The binder covers a largely helical patch of the flagellar protein FliT, where exposed aromatic side chains lie among acidic and polar residues beside a short loop. It is a 75-residue minibinder that meets this surface with its second and third helices.

Target sequence: MAKLTDETLTLIFQLLRQLAEGIEDASATEWLLFERYGETERTITELDELQSARERQRISYSRLNSILLTVLEAQPVASNAMLDLLAQAIEQASANLAGSNASIREIKEVWNLSS

Starting binder: SGELRALYEEVAAMFEDLAAAGKLSDRVEETARKVVKDGRKYLRKAAEGDPSATPFKRENARRRLERLQKFFRQQ

Structure prediction before any mutation:
């Protein structure tokens, strides 16, 4: 059966939305940190982490979306191998989302960047 | 190697344009000037074969310049 369950599709789109929000959050936080405090010995590690968090989430978004489309296009059904790749992409995206959001939150707290 | 030079030249040109147009806050301008200056210094030392132009310093210059490239393209 090539068709994903509604439950799985909903999970994937929720993850994609959260990744998009995290990309924006990392980018906005990086700009605020750079604008308010500049690039110093203390902020450079944080700026590099925000840059990395944005990229990890961007990569997860692109990979999850690409695999999803491949699964949806598969005929007559998606193979077990394709479904396994999708499951792995979901798990990796969830882990990257959680790690990146935790890093962004910590940096915002340390530098009082919450608005 | 030429990729860093191209990135530097793009960022330095955008910096001069934005600074001349008054579009950068004082802190952003001060910080960006240092990044551009440090990038130019690295490229000069690398061209001279200076052993202090290490792969770590190259990657650091690249990250700093890419950060500015992103911010400046949004201005």

All structures and binding effects here are computed, and only experiments could confirm them. Each variant is built from and compared with the current lead, initially the starting binder.

## R67Q+F71L

In binder helix 3, Arg67 forms salt bridges with target Glu30, Glu39 and Asp48, while Phe71 rests against target Glu30, Trp31 and Phe34. What does R67Q+F71L do?

It is expected to reduce affinity sharply, and no reliable binding arrangement emerges. Losing the charge, the aromatic ring or both could be responsible.

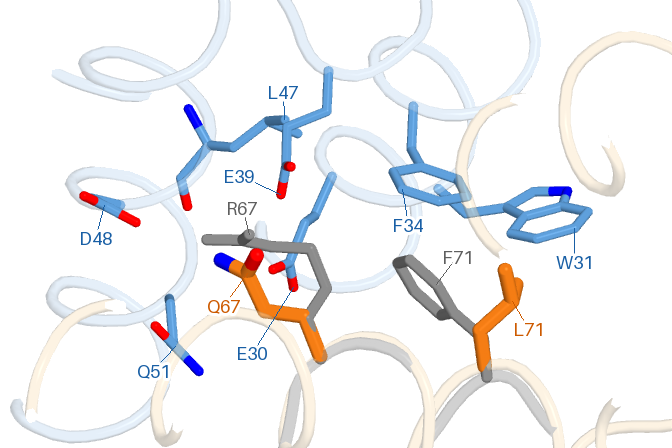
R67Q+F71L, with old side chains gray, new ones orange and target residues, including Glu30, Trp31 and Phe34, blue. Dashes in these pictures mark polar contacts in a single prediction; the description keeps to bonds found in a majority of the models.

## R63I+R67G

Binder Arg63, a helical turn from Arg67, also pairs with target Asp48. How does R63I+R67G fare?

By the model, this variant is far less likely to bind, and its placement is uncertain. Both charges disappear from an acidic site, and glycine may also loosen the helix.

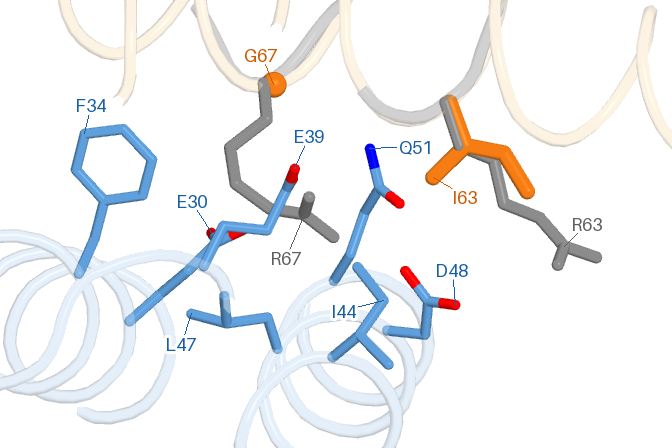
R63I+R67G near target Glu30, Glu39 and Asp48.

## T31H

Thr31, in binder helix 2, lies against target Phe34, Gly38 and Glu39. What follows from T31H?

The substitution is predicted to destabilize the complex. Its contacts cannot be assigned, but the ring may be too bulky so near the target loop.

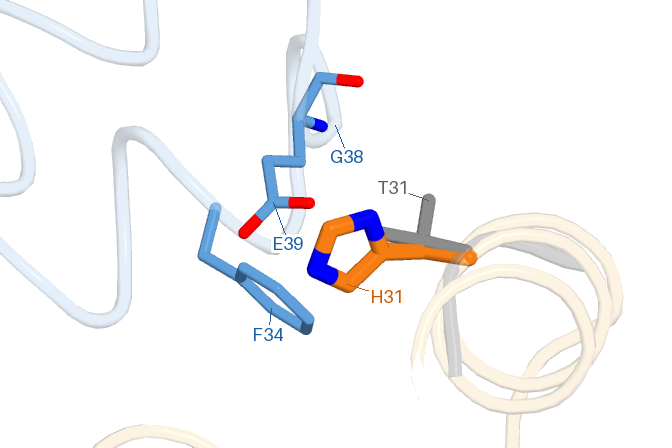
T31H beside target Phe34, Gly38 and Glu39.

## F71K

What happens when F71K alone replaces the binder ring touching target Glu30, Trp31 and Phe34?

Expected affinity falls, with no dependable fit. Although lysine could pair with a glutamate, it probably covers the target's aromatic surface poorly.

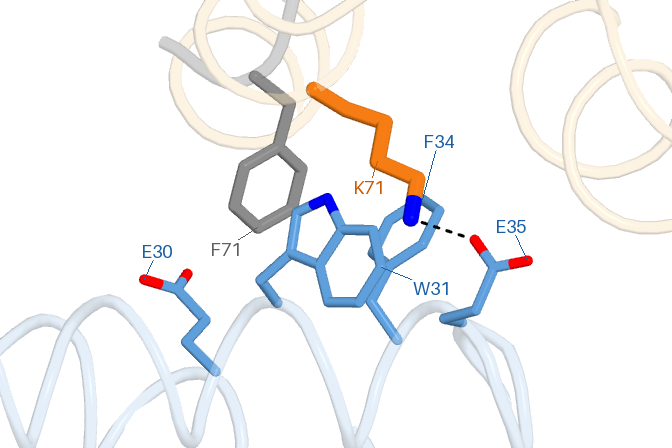
F71K with target Glu30, Trp31, Phe34 and Glu35.

## A6E

Ala6, in binder helix 1, has no lasting contact with FliT. Does A6E matter?

Predicted affinity is about the same, and the substitution is not kept. Glutamate also stays clear of the target, which likely explains the result.

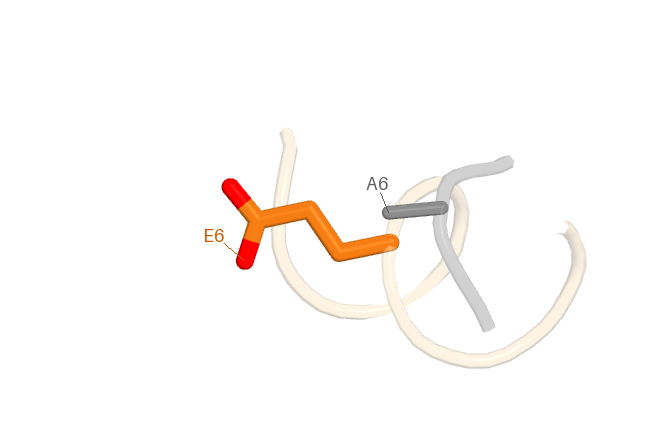
A6E, with no target residue nearby.

## T31K+R63T

Binder Thr31 adjoins the target loop, and binder Arg63 pairs with target Asp48. What comes of T31K+R63T?

A large destabilization of the complex is predicted, leaving the contacts unresolved. Lysine may crowd the loop and threonine cannot form a salt bridge, but their effects cannot be separated.

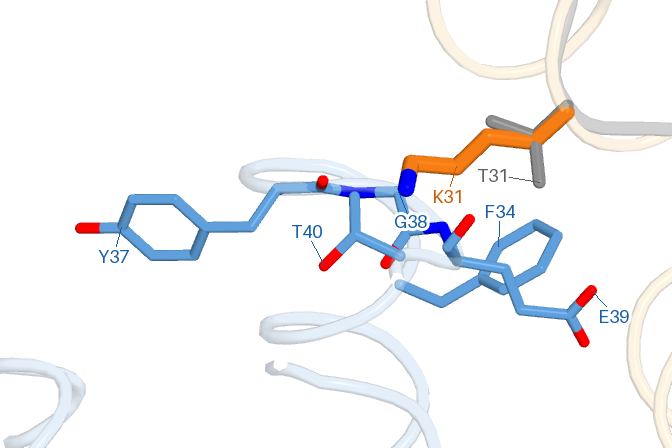
T31K near target Phe34, Gly38 and Glu39.

## L4F+V28D

Binder Leu4, in helix 1, is outside the interface, whereas Val28, in helix 2, nestles against target Trp31, Phe34 and Glu35. How does L4F+V28D compare?

Binding becomes much less likely in the model, which finds no convincing placement. Aspartate plausibly clashes chemically with this aromatic and acidic surface, though L4F may contribute.

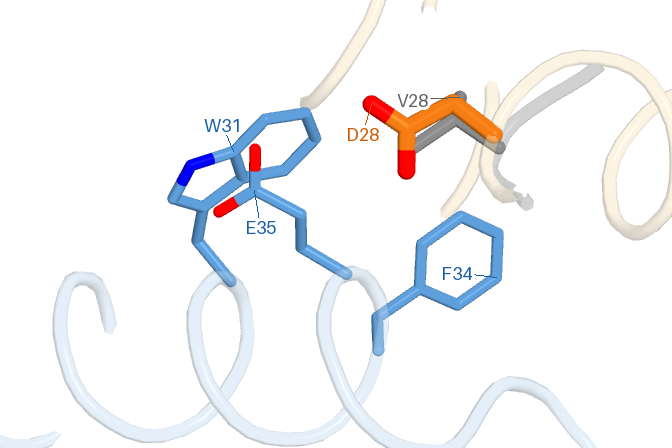
V28D with target Trp31, Phe34 and Glu35.

## K57D

Lys57, in binder helix 3, has no regular target partner. What does the charge reversal K57D bring?

Expected affinity hardly moves, so the current lead stays. Aspartate finds no partner either, suggesting that charge matters little here.

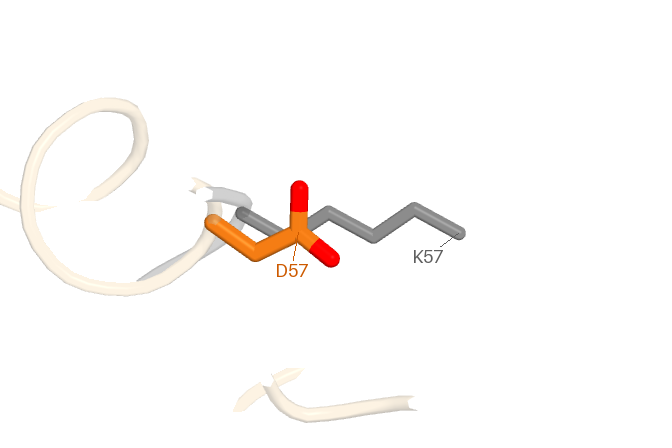
K57D, with no target residue in range.

## R64N+R67K

Binder Arg64 and Arg67 both form salt bridges to target Glu39. What is the effect of R64N+R67K?

The pair is predicted to destabilize the complex greatly, and no trustworthy arrangement is found. Asparagine lacks the charge, while lysine may lack the reach and hydrogen bonding of arginine.

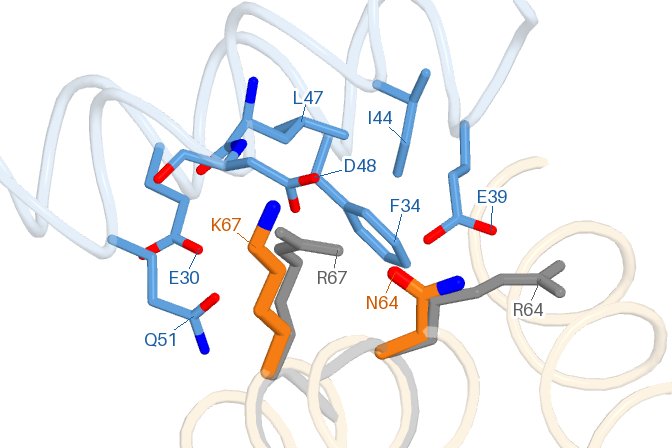
R64N+R67K near target Glu30, Glu39 and Asp48.

## T31S

T31S removes a methyl group from binder Thr31, which touches target Phe34, Gly38 and Glu39. How does the complex respond?

The substitution is expected to enhance affinity, and this variant becomes the current lead. Ser31 still touches target Phe34 and now hydrogen-bonds to the backbone of target Glu39. Binder Arg63 and Glu66 gain contacts with target Gln51, while some packing elsewhere is lost. The smaller side chain may let its hydroxyl approach the loop more easily.

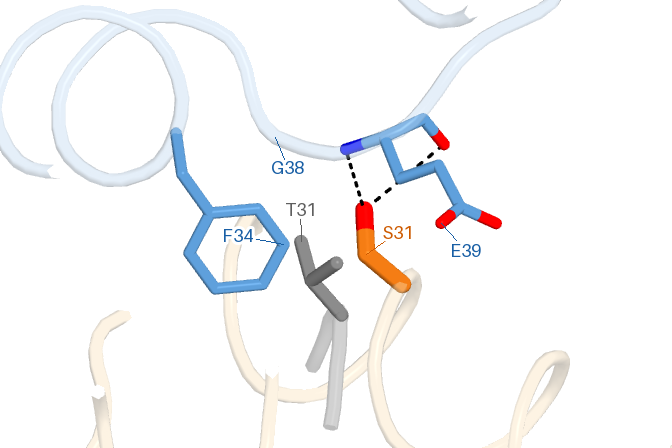
T31S beside target Phe34, Gly38 and Glu39.

## K70F

Lys70, in binder helix 3, sits near the likewise positive target Arg54. What does K70F change?

It is predicted to stabilize the complex and joins T31S in the current lead. Phe70 lies against target Ser27 and Arg54, probably replacing charge repulsion with useful packing. The hydrogen bond from binder Glu66 to target Gln51 is lost.

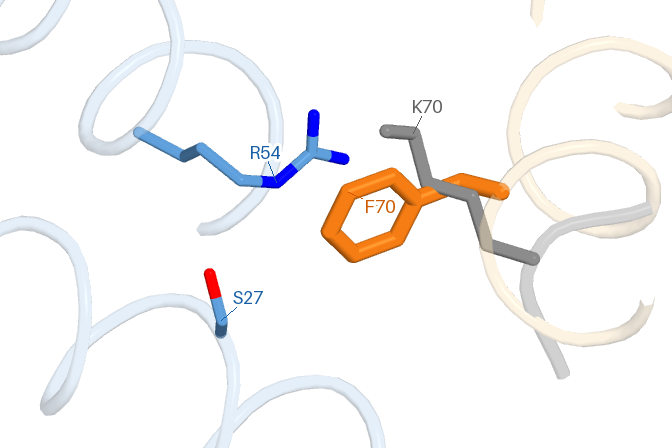
K70F with target Ser27 and Arg54.

## R67I

Besides its salt bridges, binder Arg67 now hydrogen-bonds to target Gln51 and the backbone of target Leu47. How does R67I perform?

A steep drop in affinity is expected, with no clear bound arrangement. This single substitution isolates Arg67, whose polar network a short hydrocarbon side chain presumably cannot replace.

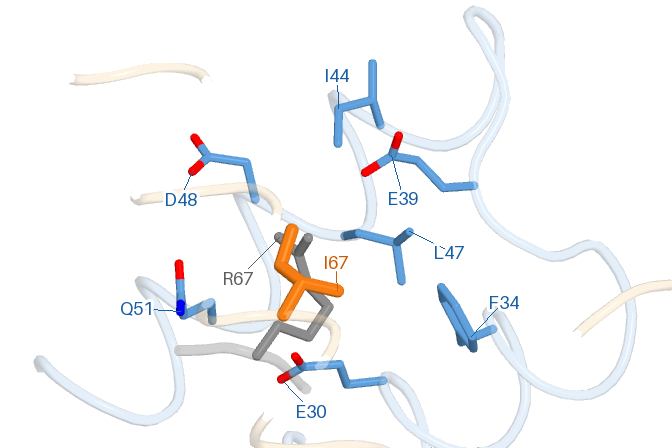
R67I among target Glu30, Glu39, Leu47, Asp48 and Gln51.

## R27Q+R63L

Arg27, in binder helix 2, runs along target Arg36, Tyr37 and Gly38, bonding to the Arg36 backbone, while binder Arg63 pairs with target Asp48. What results from R27Q+R63L?

The model makes this variant far less likely to bind. Gln27 reaches only target Tyr37, and Leu63 keeps just a backbone hydrogen bond to target Gln51. Binder Arg67 also loses its salt bridge to target Glu30. Weaker charge pairing and reduced loop coverage may both contribute.

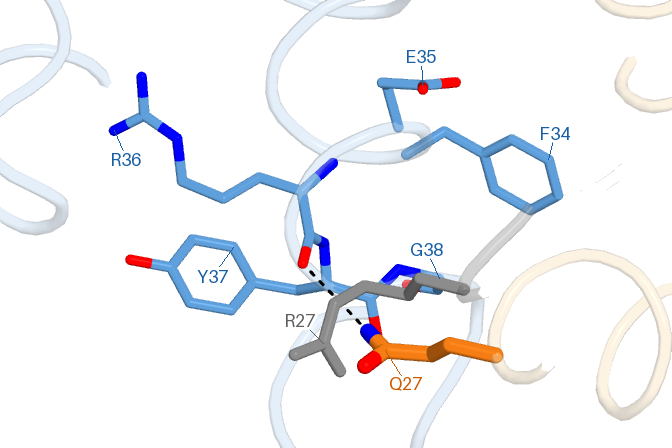
R27Q alongside target Arg36, Tyr37 and Gly38.

## R5E+E59Y

Neither binder Arg5, in helix 1, nor Glu59, in helix 3, consistently touches FliT. What does R5E+E59Y do?

Together they are expected to enhance affinity, and both enter the current lead. Neither new residue steadily meets the target, so direct contacts do not explain the gain. Elsewhere, binder Arg63 adds a hydrogen bond to target Ser52 and a salt bridge to Glu55, while binder Arg67 loses its bonds to target Asp48 and the Leu47 backbone.

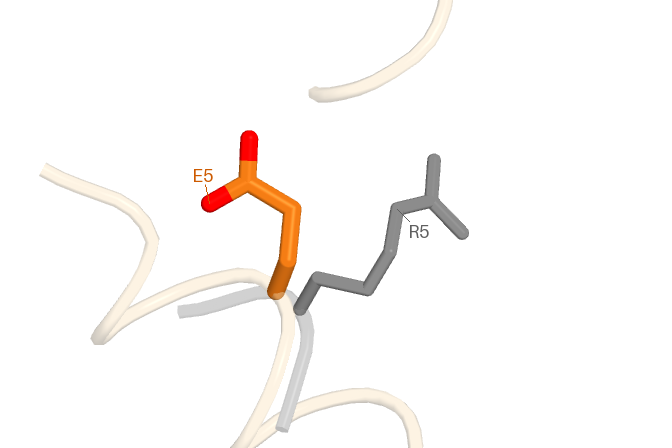
R5E, with no target residue close by.

## S31L+R67F

Binder Ser31 bonds to the backbone of target Glu39, and binder Arg67 pairs with target Glu30 and Glu39. How does S31L+R67F fare?

It is predicted to destabilize the complex severely, and the new contacts are uncertain. Neither side chain can supply the former polar bonds, and leucine may crowd the loop.

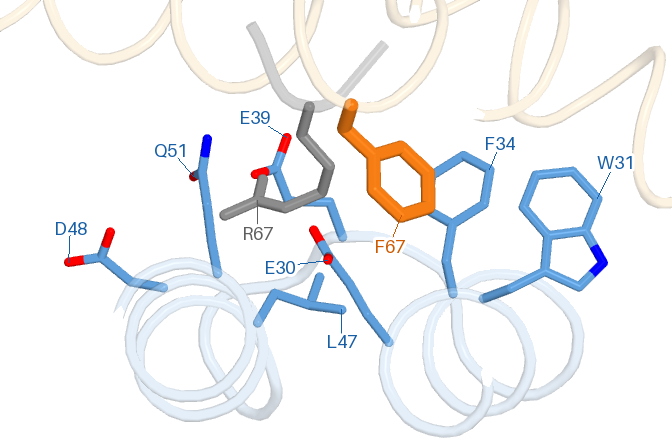
R67F near target Glu30, Phe34 and Glu39.

## A53V

Ala53 occupies a binder loop with no persistent target contact. What follows from A53V?

The variant is about as likely to bind, by the model, and is not carried forward. Valine also remains outside the interface, probably leaving it undisturbed.

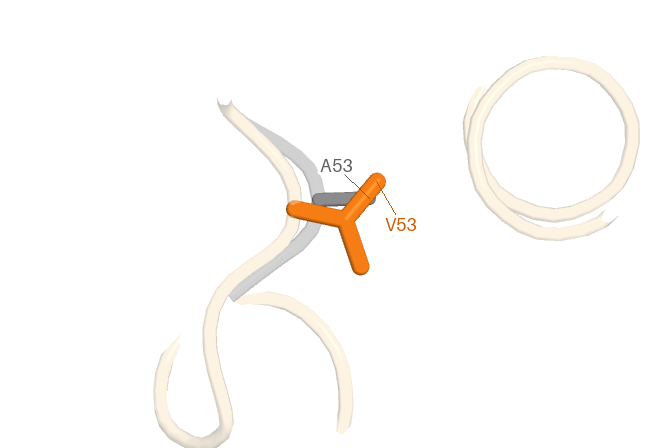
A53V, with no neighbouring target residue.

## S31D+R63H

Binder Ser31 meets target Phe34 and Glu39, while binder Arg63 engages target Asp48, Gln51, Ser52 and Glu55. What happens with S31D+R63H?

The pair is expected to reduce affinity greatly, and no reliable fit appears. Aspartate may repel target Glu39, and the shorter, mostly neutral histidine is unlikely to preserve arginine's salt bridges.

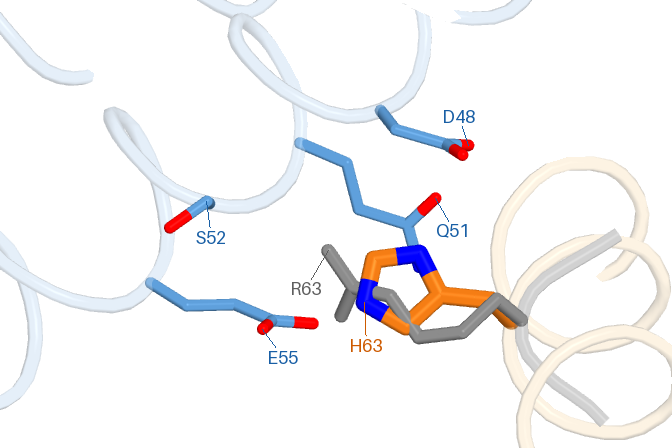
R63H with target Asp48, Gln51, Ser52 and Glu55.

## What FliT wants from a binder

The best design carries R5E+T31S+E59Y+K70F. By the model, it is far more likely to bind than the starting binder, and its interface is predicted with confidence.

Final binder: SGELEALYEEVAAMFEDLAAAGKLSDRVEESARKVVKDGRKYLRKAAEGDPSATPFKRYNARRRLERLQFFFRQQ

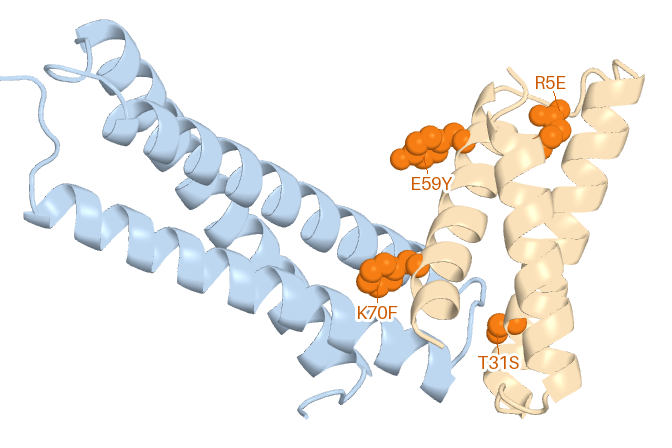
The final complex, with the target pale blue, the binder pale orange and the side chains changed from the start as orange spheres.

The predictions favor arginines facing the target's acidic residues. The evidence is clearest for binder Arg67, which pairs with target Glu30 and Glu39. Binder Arg63 and Arg64 add salt bridges and Arg27 covers the target loop, although these were changed only alongside other residues.

They also favor nonpolar packing, with binder Val28, Leu68 and Phe71 on the aromatic patch formed by target Trp31 and Phe34; of these, only Phe71 was tested alone. Binder position 70 does better with phenylalanine than lysine beside target Arg54, and position 31 suits a small hydrogen-bonding serine. R5E+E59Y is favored as a pair, for reasons that remain unclear.

The model argues against removing the interface arginines, placing charges on the aromatic patch or adding bulk at binder position 31.